User: Which surface of the SMI1/KNR4 family protein from Roseovarius indicus does this nanobody cover?

Target: MTLSRKQLKRVFLDPDAFNNDSLLAIESLLGRRLNDETIEFLRDFNGSEAEFEYSFDLEPGTASSLCRFYSVQDIMKHFDFEVSVAGHTLPIADDGCGNFVYVNPDEGFAVYFQDNDEPRPDLKLAETIGGFLAKLECREYEIPEEILKAAKVTINPDAEKNTSEWRARWRKKLH

Starting nanobody: EVQLVESGGGLVQAGGSLRLSCVASGIALSSTRLAWYRQPPGNERDWVATIGNENMNYADSVKGRFTVSRDNAKNTLYLQMNSLEPEDTATYYCWDVTNMIWGQGTLVTVSS

Backbone model:
């Protein structure tokens, strides 16, 4: 099953702080301005981690997965070590097997997968970060039912309070 | 403690040149990535140039006119600014990208 962006923010926990200095650091290393969607992604998800793996399709019959998004420090380390994704592209995650997911500002901020073990062109996963996030799949039994129900319910004036309560209960189930 | 101190700013006529310096202490410049930013009066900070291990990148507005370099023995980052225009008027900042540390800035004023 797939999750909405609001649901993803509740399962990818503890993103790092993201301020203007963090943004300037990334842009100066990248040599490109980031668009608003990429800035919001970094604010919401940089350094965040989920308990379970989230899968995404590559070619037919082939998939990869992630459970964590790179922090600003992880991104900066990629630029320091000139990994095979390095240069004018922004790495956002890896699959734990030496392969990377990255955003390409020069390709309309589309999202790509680089398989470091295969000499082939990088695979486009989505046209946007939002499109990539919408393709992340997990097994329904891995997500607390309260989180699933909250995403399907109409707007509630106390939504912020209810979300905080559900997040606390969710963390208890995980530990 | 890492500190960055810029100098070399001043008043110059259009078409003139200036060389800015950024002296680092508390860190070796060979171990970090560095950038120049500028803040025109009343505006936000704009990226000017970045120098890494083996490459240098420049904003389109300064390519061909500005050159970034460093002298590791003096622990100093340089910005050579040629063919200056009034639009280059700004406070120029040295930025340690890795540690996210700003210098105090040095003012460059280009008169027409």
């Amino acid at each position: 099953m797939t999750l909405s962006r609001k649901q993803l923010k509740r399962v990818f926990l503890d993103p790092d702080a993201f301020n203007n200095d963090s943004l300037l650091a990334i842009e100066s290393l990248l040599g490109r301005r980031l668009n608003d969607e990429t800035i919001e992604f970094l604010r919401d998800f940089n350094g965040s981690e989920a308990e379970f793996e989230y899968s995404f399709d590559l070619e037919p019959g082939t998939a990869s997965s992630l459970c964590r998004f790179y922090s600003v420090q992880d991104i900066m380390k990629h630029f320091d070590f000139e990994v095979s994704v390095a240069g004018h592209t922004l790495p956002i995650a890896d699959d734990g097997c030496g392969n990377f997911v990255y955003v390409n500002p020069d390709e309309g901020f589309a999202v790509y997968f680089q398989d470091n073990d295969e000499p082939r062109p990088d695979l486009k996963l989505a046209e946007t970060i939002g499109g990539f996030l919408a393709k992340l799949e997990c097994r329904e039994y891995e997500i607390p039912e309260e989180i699933l129900k909250a995403a399907k319910v109409t707007i509630n004036p106390d939504a912020e309070k209810n979300t905080s309560e559900w997040r606390a209960r969710w963390r208890k189930k995980l530990h | 403690e890492v500190q960055l101190v810029e100098s070399g700013g001043g008043l110059v006529q259009a078409g003139g040149s200036l060389r800015l310096s950024c002296v680092a202490s508390g860190i070796a410049l060979s171990s970090t990535r560095l950038a120049w930013y500028r803040q025109p009066p009343g505006n936000e900070r704009d990226w000017v140039a970045t120098i890494g291990n083996e490459n240098m990148n420049y904003a389109d507005s300064v390519k061909g006119r500005f050159t970034v370099s460093r002298d590791n023995a003096k622990n100093t980052l340089y910005l050579q600014m040629n063919s200056l225009e009034p639009e280059d008027t700004a406070t120029y900042y040295c930025w340690d990208v890795t540690n996210m540390i700003w210098g105090q800035g040095t003012l460059v004023t280009v008169s027409s």

Reply: A mostly helical patch: the target's Asp21 to Gly31, nearby Arg33, and the stretch around Met76, Phe79 and Asp80. Numbering is sequential along each chain, rather than an antibody scheme. All structures and outcomes here are computed, not measured.

User: Will Arg33Lys with Ala35Ile, in the binder's CDR1, strengthen predicted binding?

Reply: No, it weakens. Binder Arg33 touches target Leu29, hydrogen-bonds to Phe79's backbone and forms a salt bridge with Asp80, while binder Ala35 grazes target Ser28. The mutant cannot be placed reliably, and either mutation could be responsible.

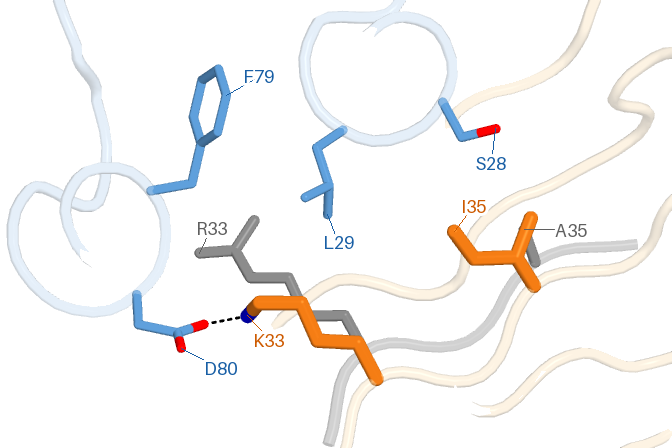
Arg33Lys and Ala35Ile near target Ser28, Leu29, Phe79 and Asp80, with old side chains gray, new ones orange and target residues blue. Here and below, any dashes link polar atoms that lie close in one sampled model; some don't hold up in repeat predictions, and the text doesn't count them.

User: Give me a call on Ala35His alone: keep, cut or indifferent?

Reply: Cut; predicted binding worsens, and the pose is again uncertain. The space beside target Ser28 may be too tight for much more than alanine's methyl group.

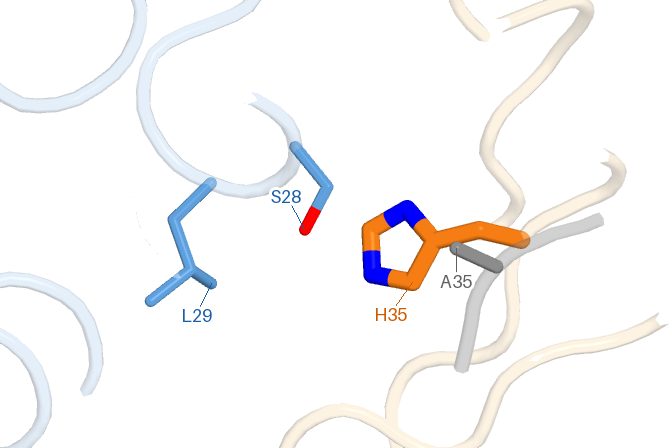
Ala35His beside target Ser28 and Leu29.

User: Might Thr50Gly in CDR2 with Val97Lys in CDR3 bind more poorly?

Reply: Yes, poorer binding is expected, with no dependable pose. Glycine lacks the hydroxyl that lets binder Thr50 bond to target Ser28's backbone. Lysine brings charge where Val97 meets the target's nonpolar Ala25 and Leu29. Either could cost binding.

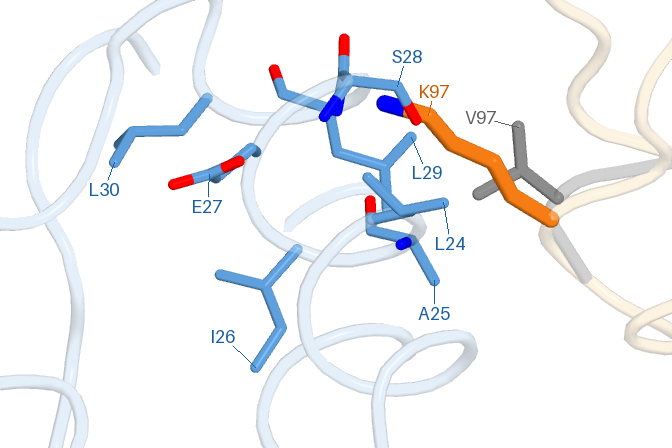
Val97Lys, laid onto the earlier design's pose, near target Ala25 and Leu29.

User: Does Arg33Gly hurt or help?

Reply: Neither; predicted binding is about level, so the starting sequence remains the working design. Arginine's contacts, salt bridge included, give way to a faint touch on target Phe81. Perhaps they only just repay the cost of confining a long, charged side chain.

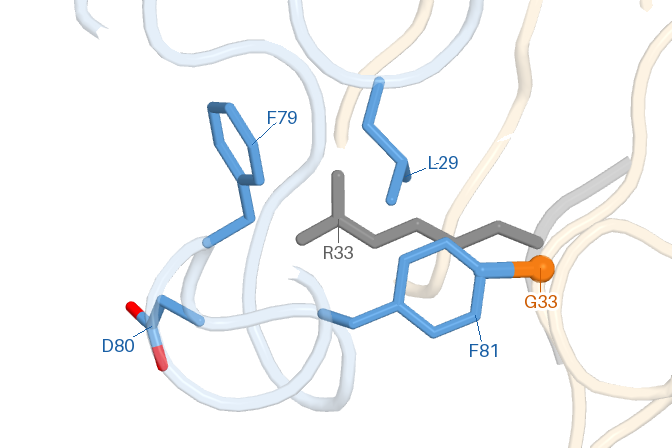
Arg33Gly near target Leu29, Phe79, Asp80 and Phe81.

User: What is expected of Val97Asn relative to the working design?

Reply: Likely impaired binding, with an unsettled pose. A polar amide is probably a poor substitute for valine against target Ala25 and Leu29.

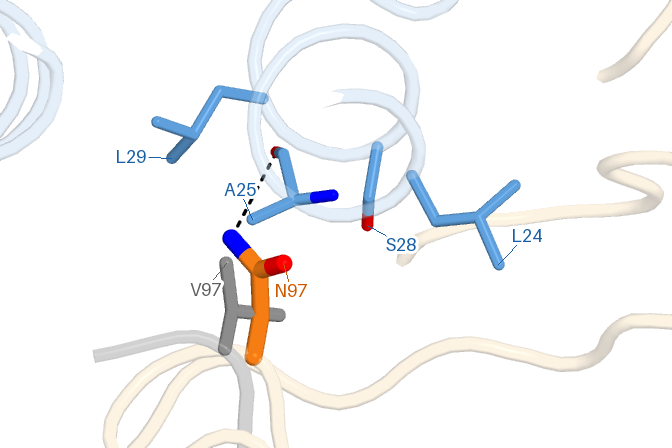
Val97Asn near target Ala25 and Leu29.

User: Will Asn53Ser, in CDR2, let the binder engage more strongly?

Reply: No, about as strongly in the prediction, so it is not adopted. Neither side chain holds a lasting contact with the target here.

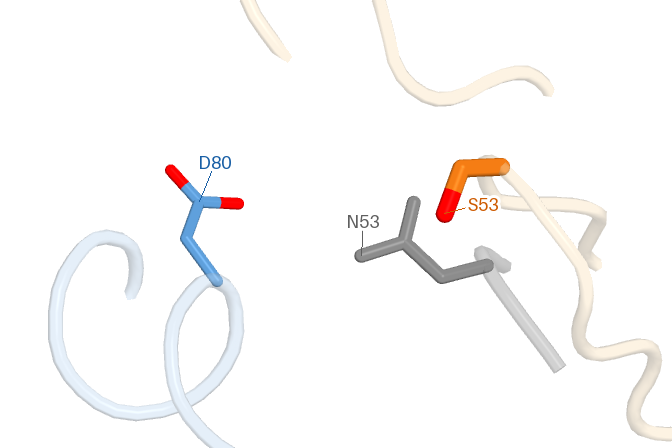
Asn53Ser near target Asp80.

User: What's your call on Arg33Met?

Reply: Keep; predicted binding improves greatly, making this the working design. Methionine gives up arginine's polar bonds and lies against target Leu29 and Phe81. CDR2 also engages: binder Asn53 meets target Phe81, while binder Asn55 touches Val85 and bonds to Glu82's backbone. An uncharged, greasy side chain seems to suit this nonpolar patch, supplying packing that glycine cannot.

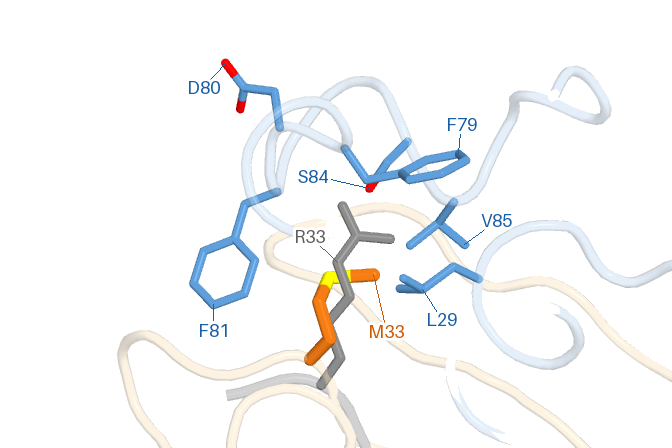
Arg33Met among target Leu29, Phe79, Asp80, Phe81 and Val85.

User: Might Thr98His, in CDR3, bind more poorly?

Reply: Yes, that is the prediction. Histidine rests against target Met76, which threonine only brushes, but binder Asn55 loses Glu82 and Val85, and binder Trp95 loses Leu24. The larger ring may nudge the nanobody away from contacts elsewhere.

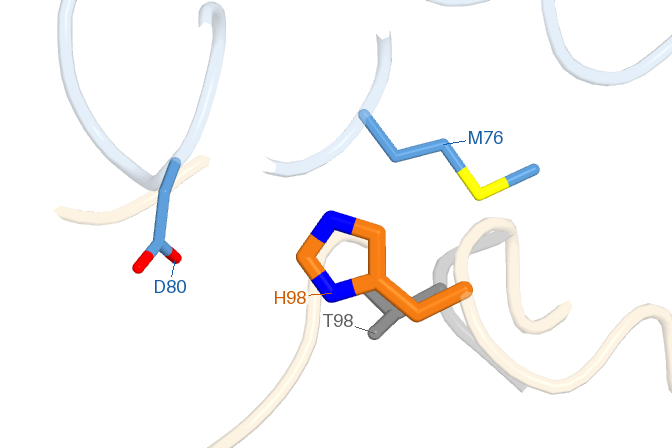
Thr98His near target Met76 and Asp80.

User: Say whether Gly52Ile, in CDR2, hurts or helps.

Reply: It helps predicted binding and joins the working design. Glycine skims target Phe81 and Val85; isoleucine nestles against Leu29 and Val85, and binder Met33 gains target Met76 and Asp80. Filling this nonpolar gap apparently outweighs losing binder Asn53's contact with Phe81 and Asn55's bond to Glu82.

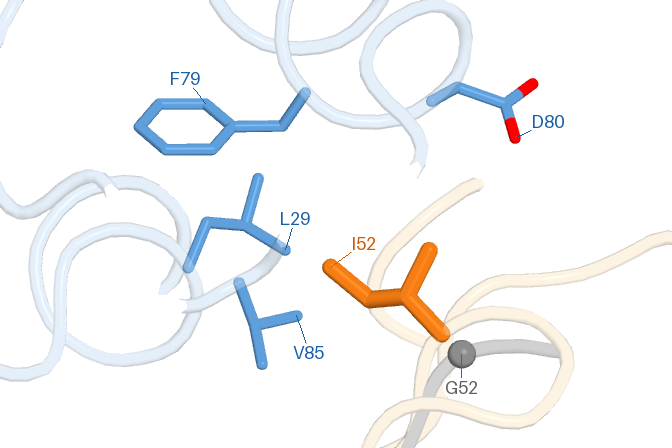
Gly52Ile near target Leu29, Phe79 and Val85, with the old binder laid onto the new pose.

User: What is the outlook for Thr50Lys with Ile52Thr?

Reply: Likely much impaired binding, with no trustworthy pose. A long, charged side chain replaces the threonine at target Ser28, and a smaller, polar one replaces the isoleucine at Leu29 and Val85. Their effects cannot be separated.

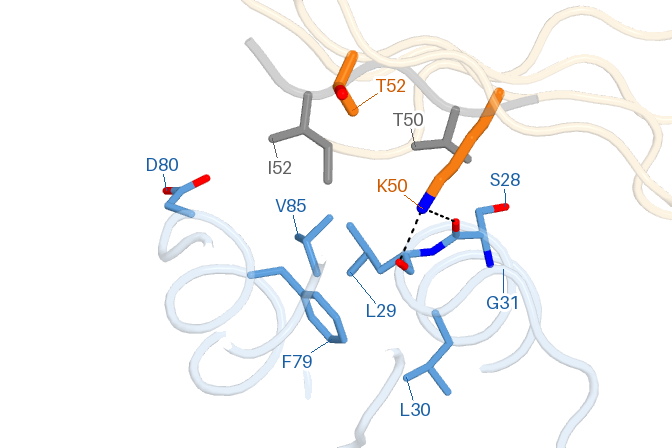
Thr50Lys and Ile52Thr near target Ser28, Leu29 and Val85.

User: Will Thr50Gln engage the target more strongly?

Reply: No, far less strongly in the model. Glutamine keeps the bond to target Ser28's backbone and adds another to that serine, but threonine's snug packing there disappears. Binder Tyr37 also loses its packing against target Leu24, and binder Trp47 loses Gly31. The longer side chain may prop the surfaces apart.

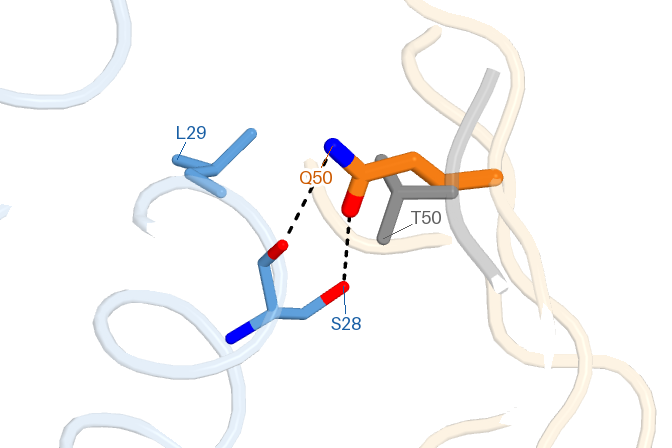
Thr50Gln beside target Ser28 and Leu29.

User: Keep, cut or indifferent on Ile52Phe?

Reply: Cut; predicted binding worsens. The ring still meets target Leu29 but trades Val85 for Phe79, and binder Met33 loses target Asp80. Both side chains are hydrophobic, so isoleucine's smaller, branched shape presumably fits better.

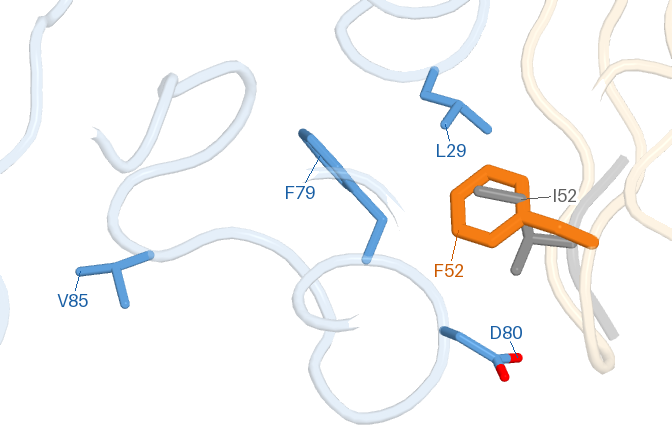
Ile52Phe among target Leu29, Phe79, Asp80 and Val85.

User: Might Thr32Gln with Met33Ile, in CDR1, bind more poorly?

Reply: No; it should bind better, and both mutations enter the working design. Binder position 32 has no stable target contact before or after. Ile33 retains methionine's contacts with target Leu29 and Met76 but not Asp80. Binder Ile52 gains target Phe79, while it and Val97 lose Leu29. These shifts do not clearly explain the gain, and neither mutation can be credited alone.

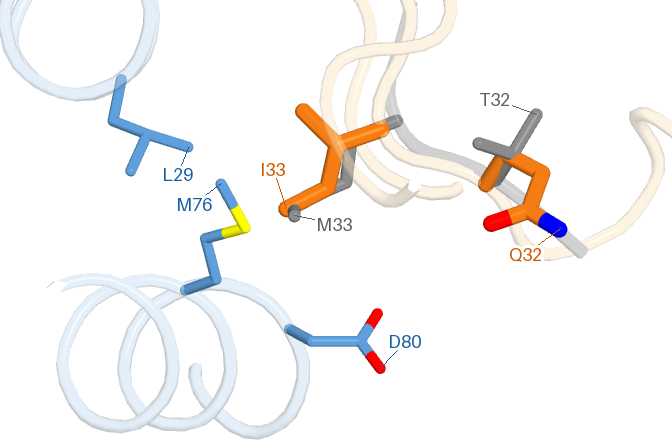
Met33Ile and Thr32Gln, with target Leu29, Met76 and Asp80.

User: Does Val97Pro hurt or help?

Reply: It hurts predicted binding. Both residues touch target Ala25, so the contacts offer no explanation. Proline's constrained backbone might distort CDR3.

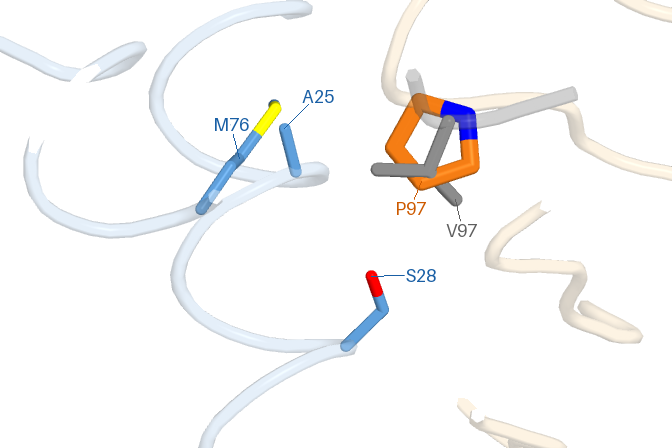
Val97Pro near target Ala25, Ser28 and Met76.

User: What is expected of Thr50His with Met100Pro, the latter in CDR3?

Reply: Likely far weaker binding, and the placement is doubtful. Histidine may crowd target Ser28, where threonine bonds, and proline lacks the reach that lets binder Met100 cover target Asp21 and Ala25. Both are plausible causes.

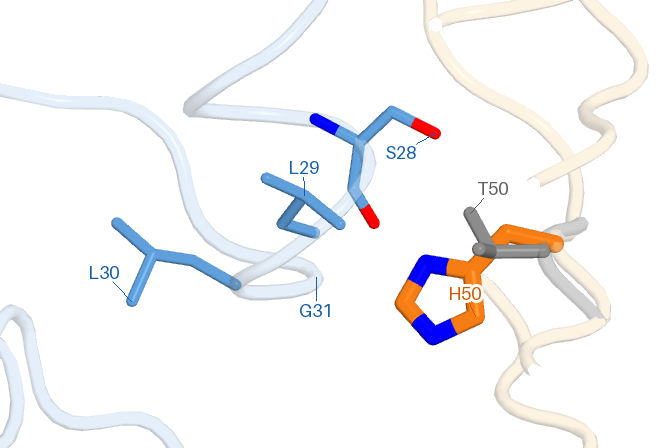
Thr50His near target Ser28, Leu29 and Gly31.

User: Will Asn53Lys with Val97Phe engage more strongly?

Reply: No, much less strongly by prediction, with no convincing pose. Binder Asn53 now bonds to target Asp80's backbone, which lysine may not manage, and phenylalanine may be too bulky for valine's place against target Ala25. The blame could lie with either.

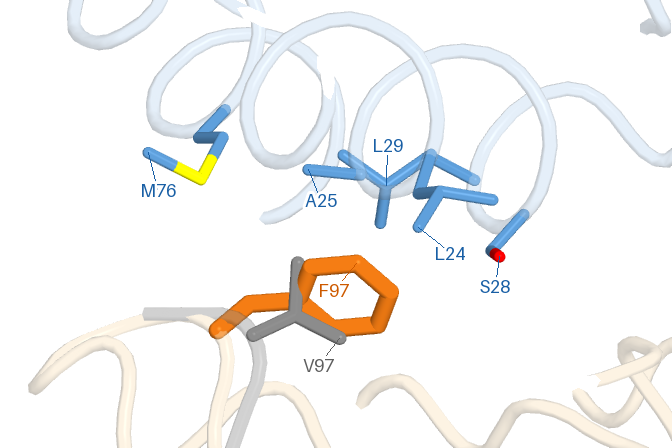
Val97Phe near target Leu24, Ala25, Ser28 and Leu29.

User: Where does that leave the design?

Reply: The best design carries Thr32Gln, Arg33Ile and Gly52Ile. It has a confidently modelled interface and is predicted to bind far better than the start.

Final nanobody: EVQLVESGGGLVQAGGSLRLSCVASGIALSSQILAWYRQPPGNERDWVATIINENMNYADSVKGRFTVSRDNAKNTLYLQMNSLEPEDTATYYCWDVTNMIWGQGTLVTVSS

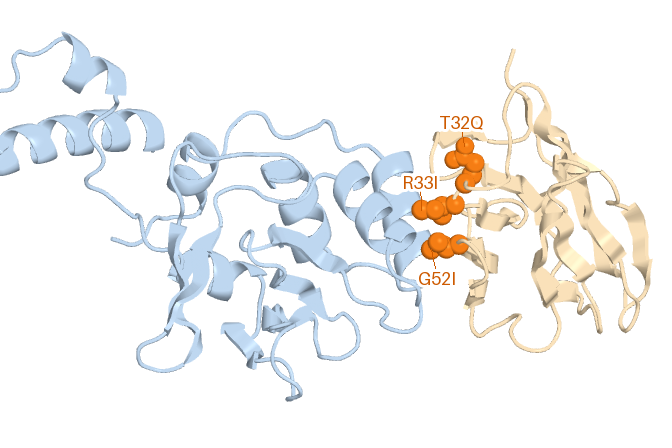
The whole final complex, target pale blue and binder pale orange, with side chains that differ from the start as orange spheres.

User: What does this target want from a binder?

Reply: The predictions favor aliphatic side chains against its Leu29, Met76 and Phe79: methionine or isoleucine at binder position 33, and isoleucine at 52. Along target Ala25 and Ser28 they favor compact residues: binder Ala35, hydrogen-bonding Thr50 and nonpolar Val97.

The rest of the modelled interface is carried by binder Tyr37, Trp47, Trp95, Met100 and Trp102, covering target Asp21 to Gly31, with binder Asp46 pairing with target Arg33 and binder Asn53 bonding to Asp80's backbone. These preferences are less certain, since none is changed alone while making those contacts.

The predictions argue against added bulk at binder positions 35, 50 and 98, phenylalanine at 52, and asparagine or proline at 97. They favor close nonpolar fit over an extra hydrogen bond to target Ser28 or a salt bridge to Asp80.